Engineer: The target is the putative cytochrome C oxidase polypeptide VIb from Schistosoma: MISYDEFKDNCRESLETGDFEWMKIVPYDSRFPNTNQTPKCVQNFVDFQRCKRIYGEEYKACNYFMRTAQLLCPSSWIEKWEREVENNVLPYKI

The starting design is an 88-residue minibinder: SMYEIVELALEALDIIKELEEADGEESEELAEELFEILEELDDRGQYVKVFNIMQLLGQAGLGYVMEYIAKKSDDMKFYYDEVMEYQQ

The predicted pose of the binder on its target:
């Protein structure tokens, strides 16, 4: 997991360069090196989308699912799936 | 913007350092300022950053600050619980 100095140095570098990619990687670090969380990751992303469909985009309680998904899923998967939702091509039933 | 988000994170990190040297009323004021930053980051959908800042509080031995923040809302309680499980 990220240290204070590492986090601070990365923040300073991002302000200088405009590169924020390091900020998206943390949930997939060594915290869970031997555990496959993919089913829980996908389930939470899908449940977020279903929750918003049922209760509306402004219903903040749905954010619980996205908080969990962001902590379990690689950020690239979240970005891809968000694009797929927007384009109506997500392979999971919502 | 991502620049504003990074500036909020840097401010939170500075508050952590101030908390390491603070006591009494100053600690409570700094904890409240930190809570407001975390709520703003959470409102902006920056959940991993909130988690990381809460985790850094634990690393710094500032568990009482984490507990203060966790009592402020169920959303902050979520992060407290996740950090406690991660640090297991």
């Amino acid at each position: 997991m990220i240290s204070y100095d590492e986090f601070k140095d990365n923040c300073r570098e991002s302000l200088e360069t405009g590169d924020f990619e390091w900020m998206k990687i943390v949930p997939y670090d060594s915290r869970f090196p031997n555990t496959n969380q993919t089913p829980k990751c996908v389930q939470n992303f899908v449940d977020f989308q279903r929750c918003k469909r049922i209760y509306g985009e402004e219903y903040k309680a749905c954010n619980y699912f996205m908080r969990t998904a962001q902590l379990l899923c690689p950020s690239s998967w979240i970005e891809k799936w968000e694009r797929e939702v927007e384009n109506n091509v997500l392979p999971y039933k919502i | 913007s991502m620049y504003e988000i990074v500036e909020l994170a840097l401010e939170a990190l500075d508050i952590i350092k101030e908390l390491e040297e603070a006591d009494g009323e100053e600690s409570e004021e700094l904890a409240e300022e930190l809570f407001e930053i975390l709520e703003e980051l959470d409102d902006r959908g920056q959940y991993v950053k909130v988690f990381n800042i809460m985790q850094l509080l634990g690393q710094a031995g500032l568990g009482y600050v984490m507990e203060y923040i966790a009592k402020k809302s169920d959303d902050m309680k979520f992060y407290y619980d996740e950090v406690m499980e991660y640090q297991q």

How does it sit?

Analyst: All structures and binding effects here come from prediction, not laboratory measurement. Binder helix 1 lies along target Y4, F7, K8, C11, L15, F20 and M23. Helix 3 spans the target's N-terminal region and its helix bearing R67, which binder helices 2 and 5 also reach. Each mutant is compared with the parent sequence, the best design so far.

Engineer: Binder Y47, in helix 3, rests against target M66, R67 and Q70. Does Y47L leave binding intact?

Analyst: No, it severely impairs predicted binding. No reliable pose emerges. Leucine probably cannot cover the surface that the broad tyrosine ring does.

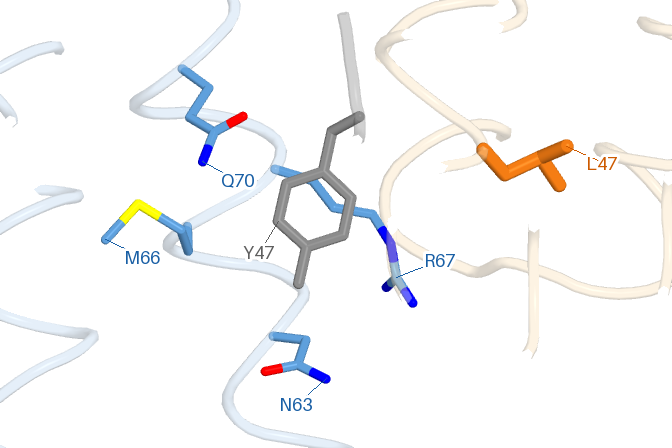
Y47L overlaid on the parent's pose, with the old side chain gray, the new one orange, and target N63, M66, R67 and Q70 blue. Each close-up shows one of several predicted models, with close polar atoms joined by dashes; some don't hold up in repeat predictions, and the text doesn't count them.

Engineer: Binder Y86, in helix 5, touches target M1 and hydrogen-bonds to its backbone. True or false: Y86Q changes binding very little.

Analyst: True, as modelled. Glutamine finds no steady partner, while binder V6 gains target S14. The M1 contact seems dispensable, and the parent sequence stays.

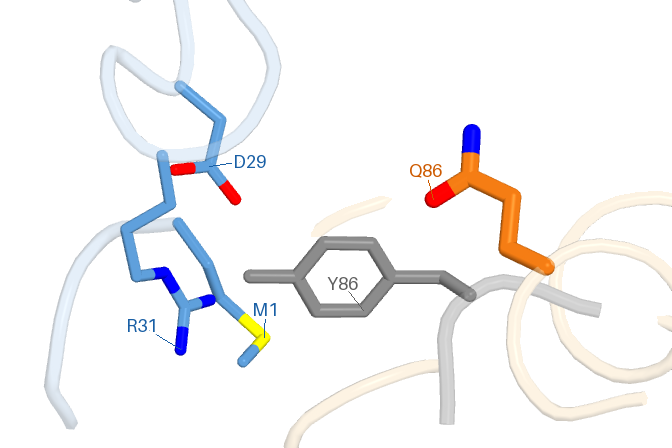
Y86Q with target M1, D29 and R31.

Engineer: In helix 1, binder A9 grazes target F7 and C11, while L13 contacts target Y4, F7 and K8. Binder D42, in helix 2, forms a salt bridge with target R67, and loop residue G45 brushes target Q70. How do A9L, L13Q, D42S and G45P together alter recognition?

Analyst: Predicted recognition worsens greatly, with no dependable placement. A polar residue at 13 or the loss of the charge at 42 could be responsible, but the four effects are entangled.

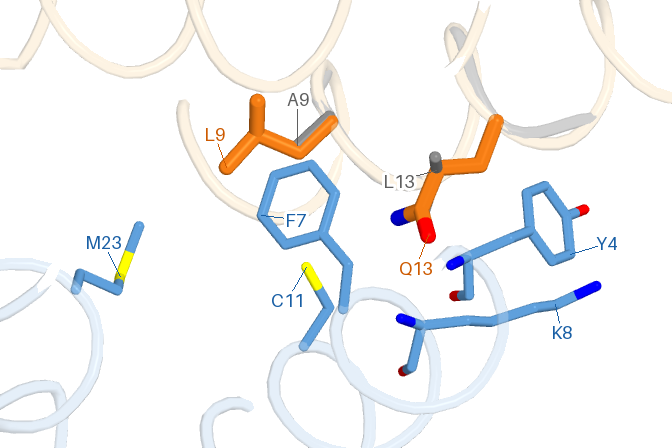
L13Q and A9L overlaid on the parent's pose, with target Y4, F7, K8, C11 and M23.

Engineer: Besides that packing, binder L13 makes a backbone hydrogen bond with target Y4. Frankly, is L13D alone bad news?

Analyst: Yes, predicted binding suffers badly, and the pose becomes uncertain. Burying a short, charged side chain against the target's Y4 and F7 rings is probably costly.

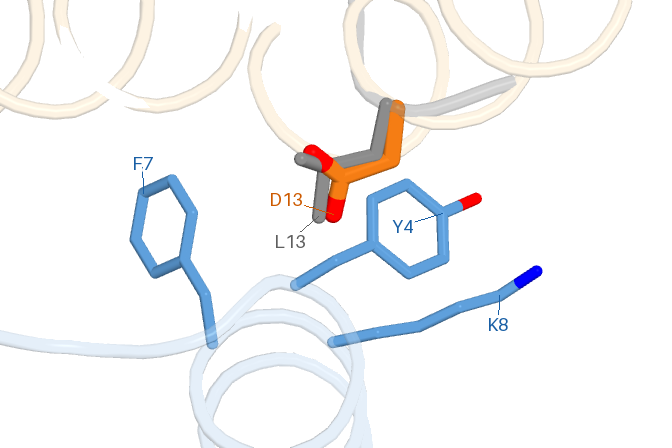
L13D overlaid on the parent's pose, with target Y4, F7 and K8.

Engineer: Binder D75, in helix 5, lies against target R67 and forms a salt bridge with it. What's the binding outcome of D75L?

Analyst: A large predicted improvement, making this the parent sequence. Leucine packs against target Y64 and R67, and binder K49 gains target W22. Some contacts go, including binder Y79's hydrogen bond to target R67. Covering the Y64 ring seems worth more than a second salt bridge to that arginine.

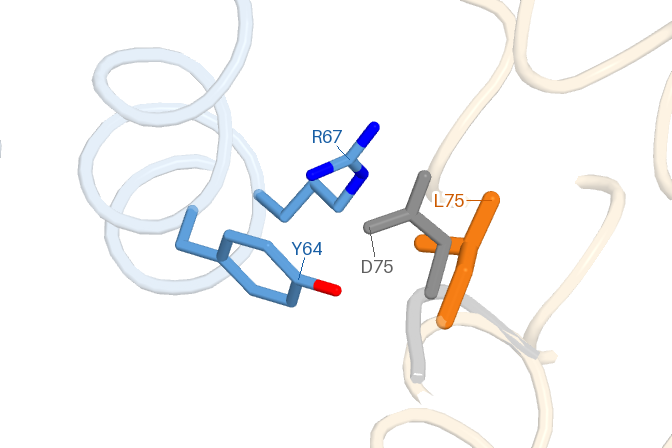
D75L with target Y64 and R67.

Engineer: Binder K17, in helix 1, touches target Y4, and Y47 retains its site. In helix 5, Y79 meets target R67, and Y86 now meets target R31 and F32. Do K17R, Y47F, Y79R and Y86H make the association less stable?

Analyst: Yes, it is predicted to be much less stable. The binder shifts: F47 moves to target F32 and Q43, and R79 pairs with target D47. R17 keeps target Y4, and H86 hydrogen-bonds to target R31, but binder D42 loses its salt bridge. Y47's hydroxyl may matter, though this mutant doesn't isolate it.

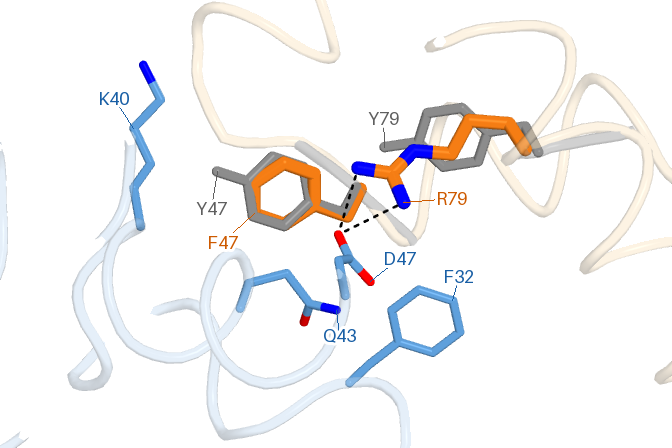
Y47F and Y79R, with the parent overlaid on the mutant's pose, beside target F32, K40, Q43 and D47.

Engineer: Binder E7, in helix 1, touches target L15, and L56, in helix 3, touches target Y4 and F7. Y47 and Y86 have the parent contacts just described. Do E7R, Y47S, L56F and Y86D leave binding intact?

Analyst: No, computed binding is heavily impaired, with no trustworthy pose. Removing the ring at 47 is a plausible cause, though phenylalanine at 56 might also crowd the target.

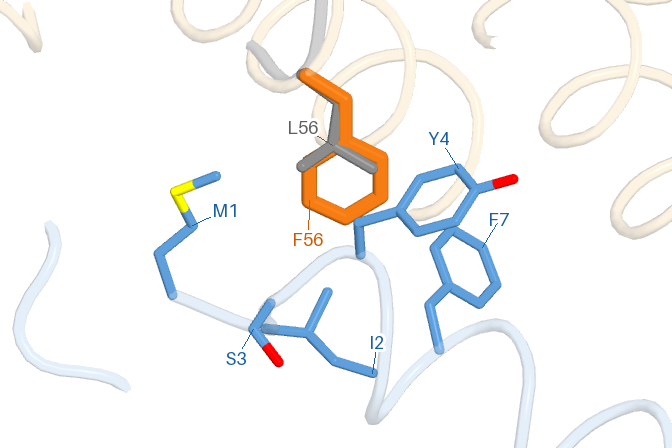
L56F overlaid on the parent's pose, with target M1, I2, S3, Y4 and F7.

Engineer: In helix 1, binder A9 now touches target F7, and D14 pairs with target K8. K49, in helix 3, meets target F7, W22 and M23, while F78, in helix 5, meets target Y64 and R67. True or false: A9L, D14R, K49Q and F78Y change binding very little.

Analyst: False; predicted binding improves, and all four enter the parent sequence. L9 reaches target F7 and C11, and Q49 hydrogen-bonds to the backbone of target M23. Y78 keeps its packing and hydrogen-bonds to target T68's side chain and backbone. R14 gives up the salt bridge and only grazes target Y4. The added packing and hydrogen bonds probably outweigh that loss, but no single substitution can take the credit.

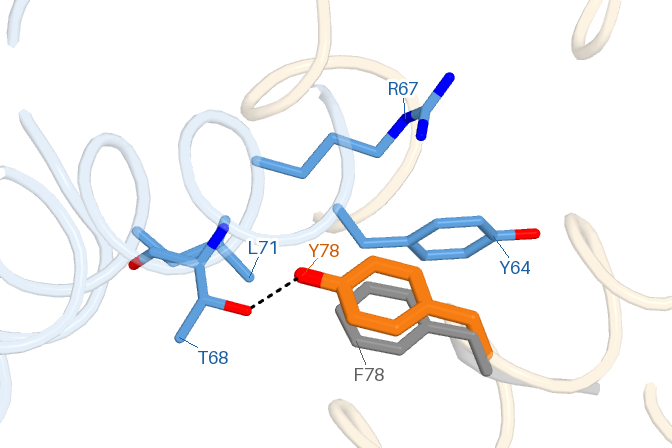
F78Y with target Y64, R67, T68 and L71.

Engineer: Binder Y47 still covers target M66, R67 and Q70. How does Y47R alter recognition?

Analyst: Modelled recognition worsens sharply. In a shifted pose, arginine hydrogen-bonds to target N44 and lies against Y64 and F65, while binder D42 loses target R67. A flexible, charged chain seems a poor replacement for the ring.

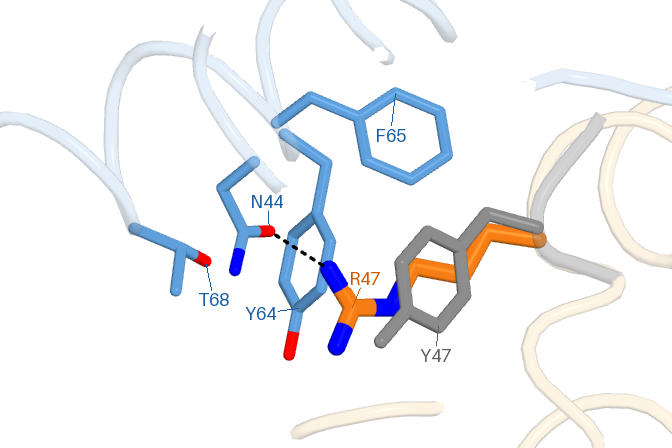
Y47R, with the parent overlaid on the mutant's pose, beside target N44, Y64, F65 and T68.

Engineer: Binder L9 contacts target F7 and C11. Binder D42, Y47 and L75 surround target R67, with L75 also holding target Y64. Is combining L9F, D42N, Y47K and L75V bad news?

Analyst: Yes, expected binding suffers greatly. The binder moves, with F9 adding target W22 and M23, K47 landing on target F65, and N42 and V75 lacking steady partners. The extra packing apparently cannot offset the disruption around target R67.

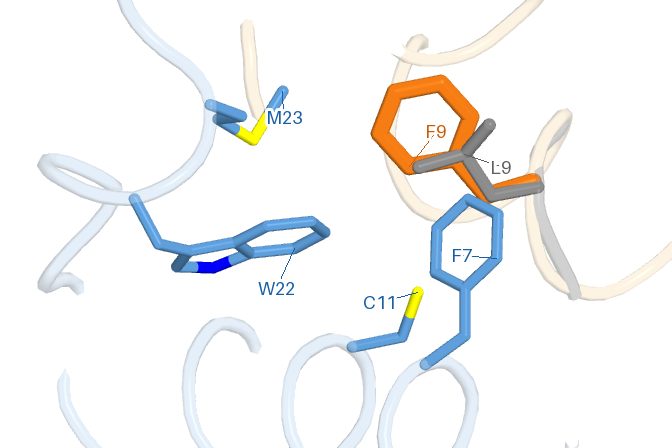
L9F, with the parent overlaid on the mutant's pose, beside target F7, C11, W22 and M23.

Engineer: Binder D42, Y47 and Y78 all touch target R67, and Y78 also bonds to target T68. Q55, in helix 3, meets target M1. What's the outcome of D42W, Y47N, Q55M and Y78Q?

Analyst: A large reduction in predicted binding. The pose changes, placing W42 on target K40 and N47 on target F65. M55 keeps target M1, and Q78 still bonds to target T68. Replacing three of R67's partners at once may explain the drop.

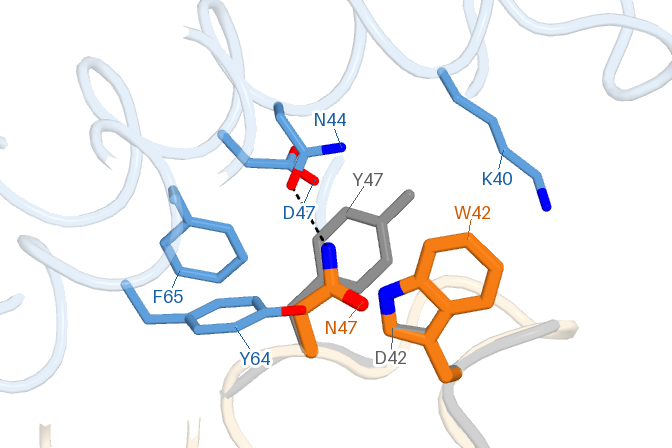
Y47N and D42W, with the parent overlaid on the mutant's pose, beside target K40, N44, D47, Y64 and F65.

Engineer: Y47E puts an acid where the binder's ring meets target M66, R67 and Q70. Does it make the association less stable?

Analyst: Yes, far less stable in the prediction. The binder shifts, glutamate settles against target N63 and Y64, and binder D42 loses its salt bridge. Since leucine and both charges fare poorly, this site probably depends on tyrosine's shape.

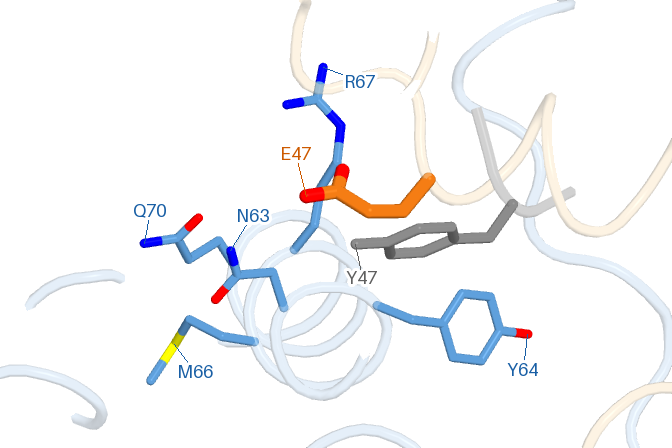
Y47E with target N63, Y64, M66, R67 and Q70.

Engineer: Binder G63, in helix 4, has no consistent contact with the target. Does G63K leave binding intact?

Analyst: Yes, predicted binding is essentially untouched. Lysine finds no partner either, presumably because it lies outside the interface. It isn't carried forward.

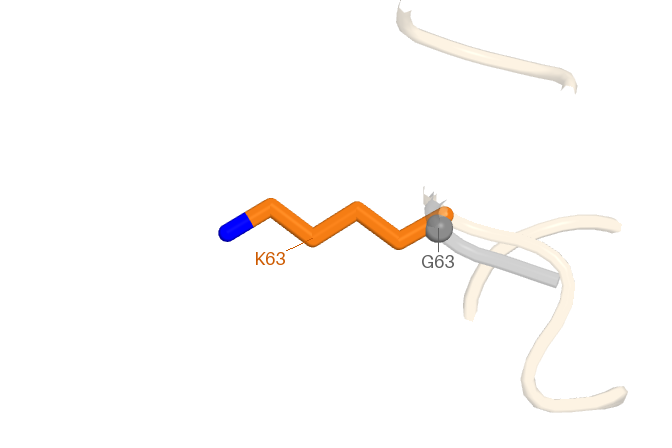
G63K, with no target residue near enough to draw.

Engineer: In helix 1, binder V6 and L10 share target C11 and L15, and V6 also meets target F20. Binder Y78 contacts target Y64, R67 and T68, while Y79 leans on that arginine. True or false: V6F, L10I, Y78S and Y79D change binding very little.

Analyst: False; computed binding deteriorates severely. Without a credible pose the cause is unclear, though crowding at 6 and losing two rings from helix 5 are candidates.

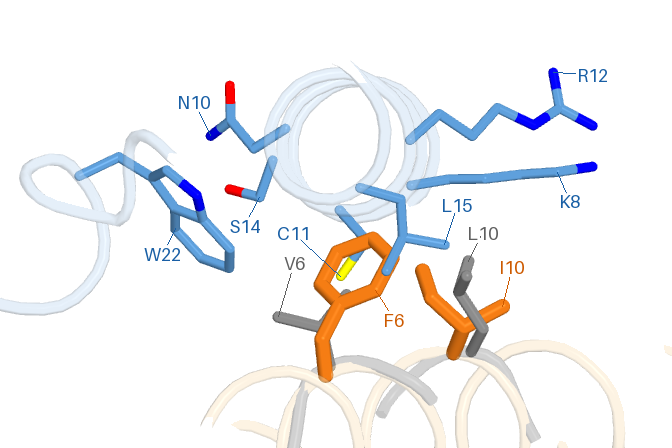
V6F and L10I overlaid on the parent's pose, with target K8, N10, C11, R12, S14, L15 and W22.

Engineer: Binder Y86 now rests on target M1, P27 and Y28. How does Y86A alter recognition?

Analyst: Predicted recognition is about unchanged, so the parent sequence stays. Alanine touches target D29 and uses its backbone to hydrogen-bond with S30, while binder E82 pairs with target R31. This end of the binder seems able to find alternative contacts.

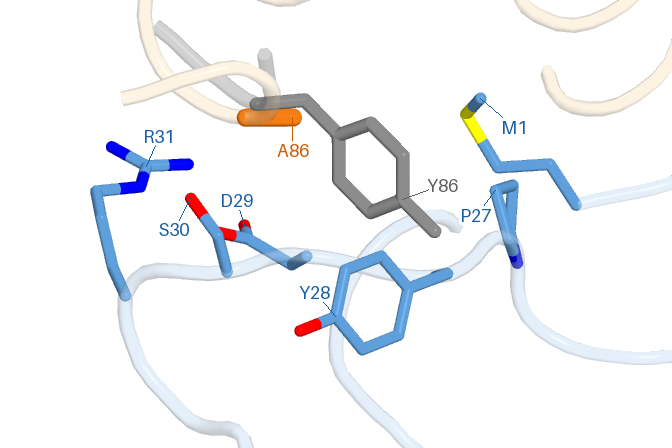
Y86A with target M1, P27, Y28, D29, S30 and R31.

Engineer: Binder K17 touches target Y4, and F51, in helix 3, spans target P27 and L71. Loop residue Q46 skims target M23, and D74, in helix 5, skims target Y64. Are K17N, Q46E, F51M and D74I bad news?

Analyst: Yes, predicted binding suffers heavily. N17, E46, M51 and I74 only graze target Y4, M23, P27 and A61, respectively, and binder Y47 trades target M66 for L71. Lost packing at 51 and 17 is a likely contributor, though neither is isolated.

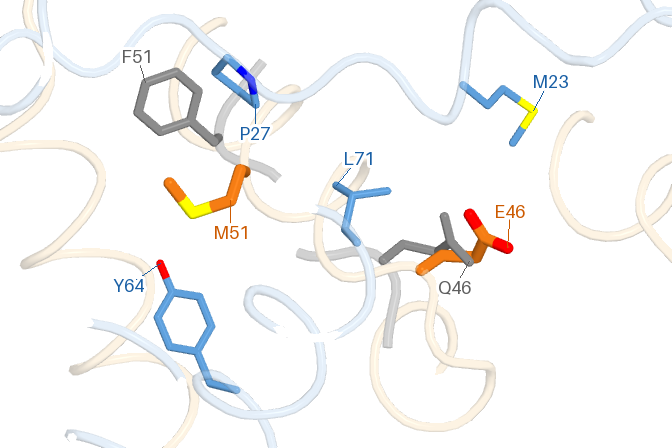
F51M and Q46E with target M23, P27, Y64 and L71.

Engineer: Which design is best overall?

Analyst: The one carrying A9L, D14R, K49Q, D75L and F78Y. Its interface is confidently modelled, and it is predicted to bind far better than the start: SMYEIVELLLEALRIIKELEEADGEESEELAEELFEILEELDDRGQYVQVFNIMQLLGQAGLGYVMEYIAKKSDLMKYYYDEVMEYQQ

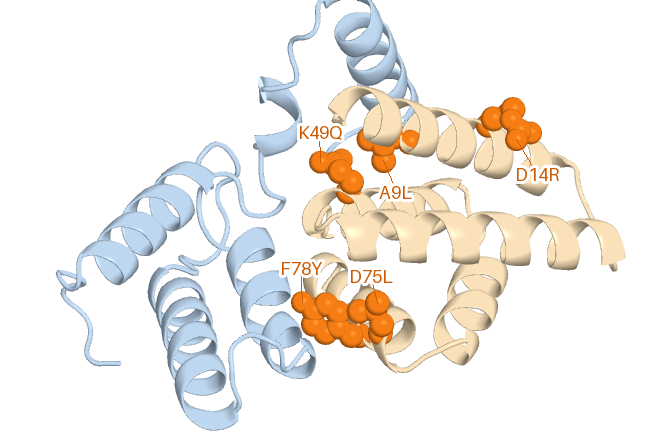
The final complex, with the target pale blue, the binder pale orange, and side chains that differ from the start as orange spheres.

Engineer: What does this target want from a binder?

Analyst: The predictions favor covering two patches. Against target Y4, F7, C11 and L15, they favor nonpolar side chains on binder helix 1, most clearly L13, with V6, L9 and L10 alongside. Around target Y64 to L71, they favor tyrosine at binder position 47 and leucine over aspartate at 75. Support for the binder's D42 salt bridge, F51 ring, and Q49 and Y78 hydrogen bonds comes only from combined substitutions.

Binder positions 63 and 86 tolerate the changes tried. The predictions argue against an acid at 13, and against trading the tyrosine at 47 for leucine or either charge, even with a target arginine nearby.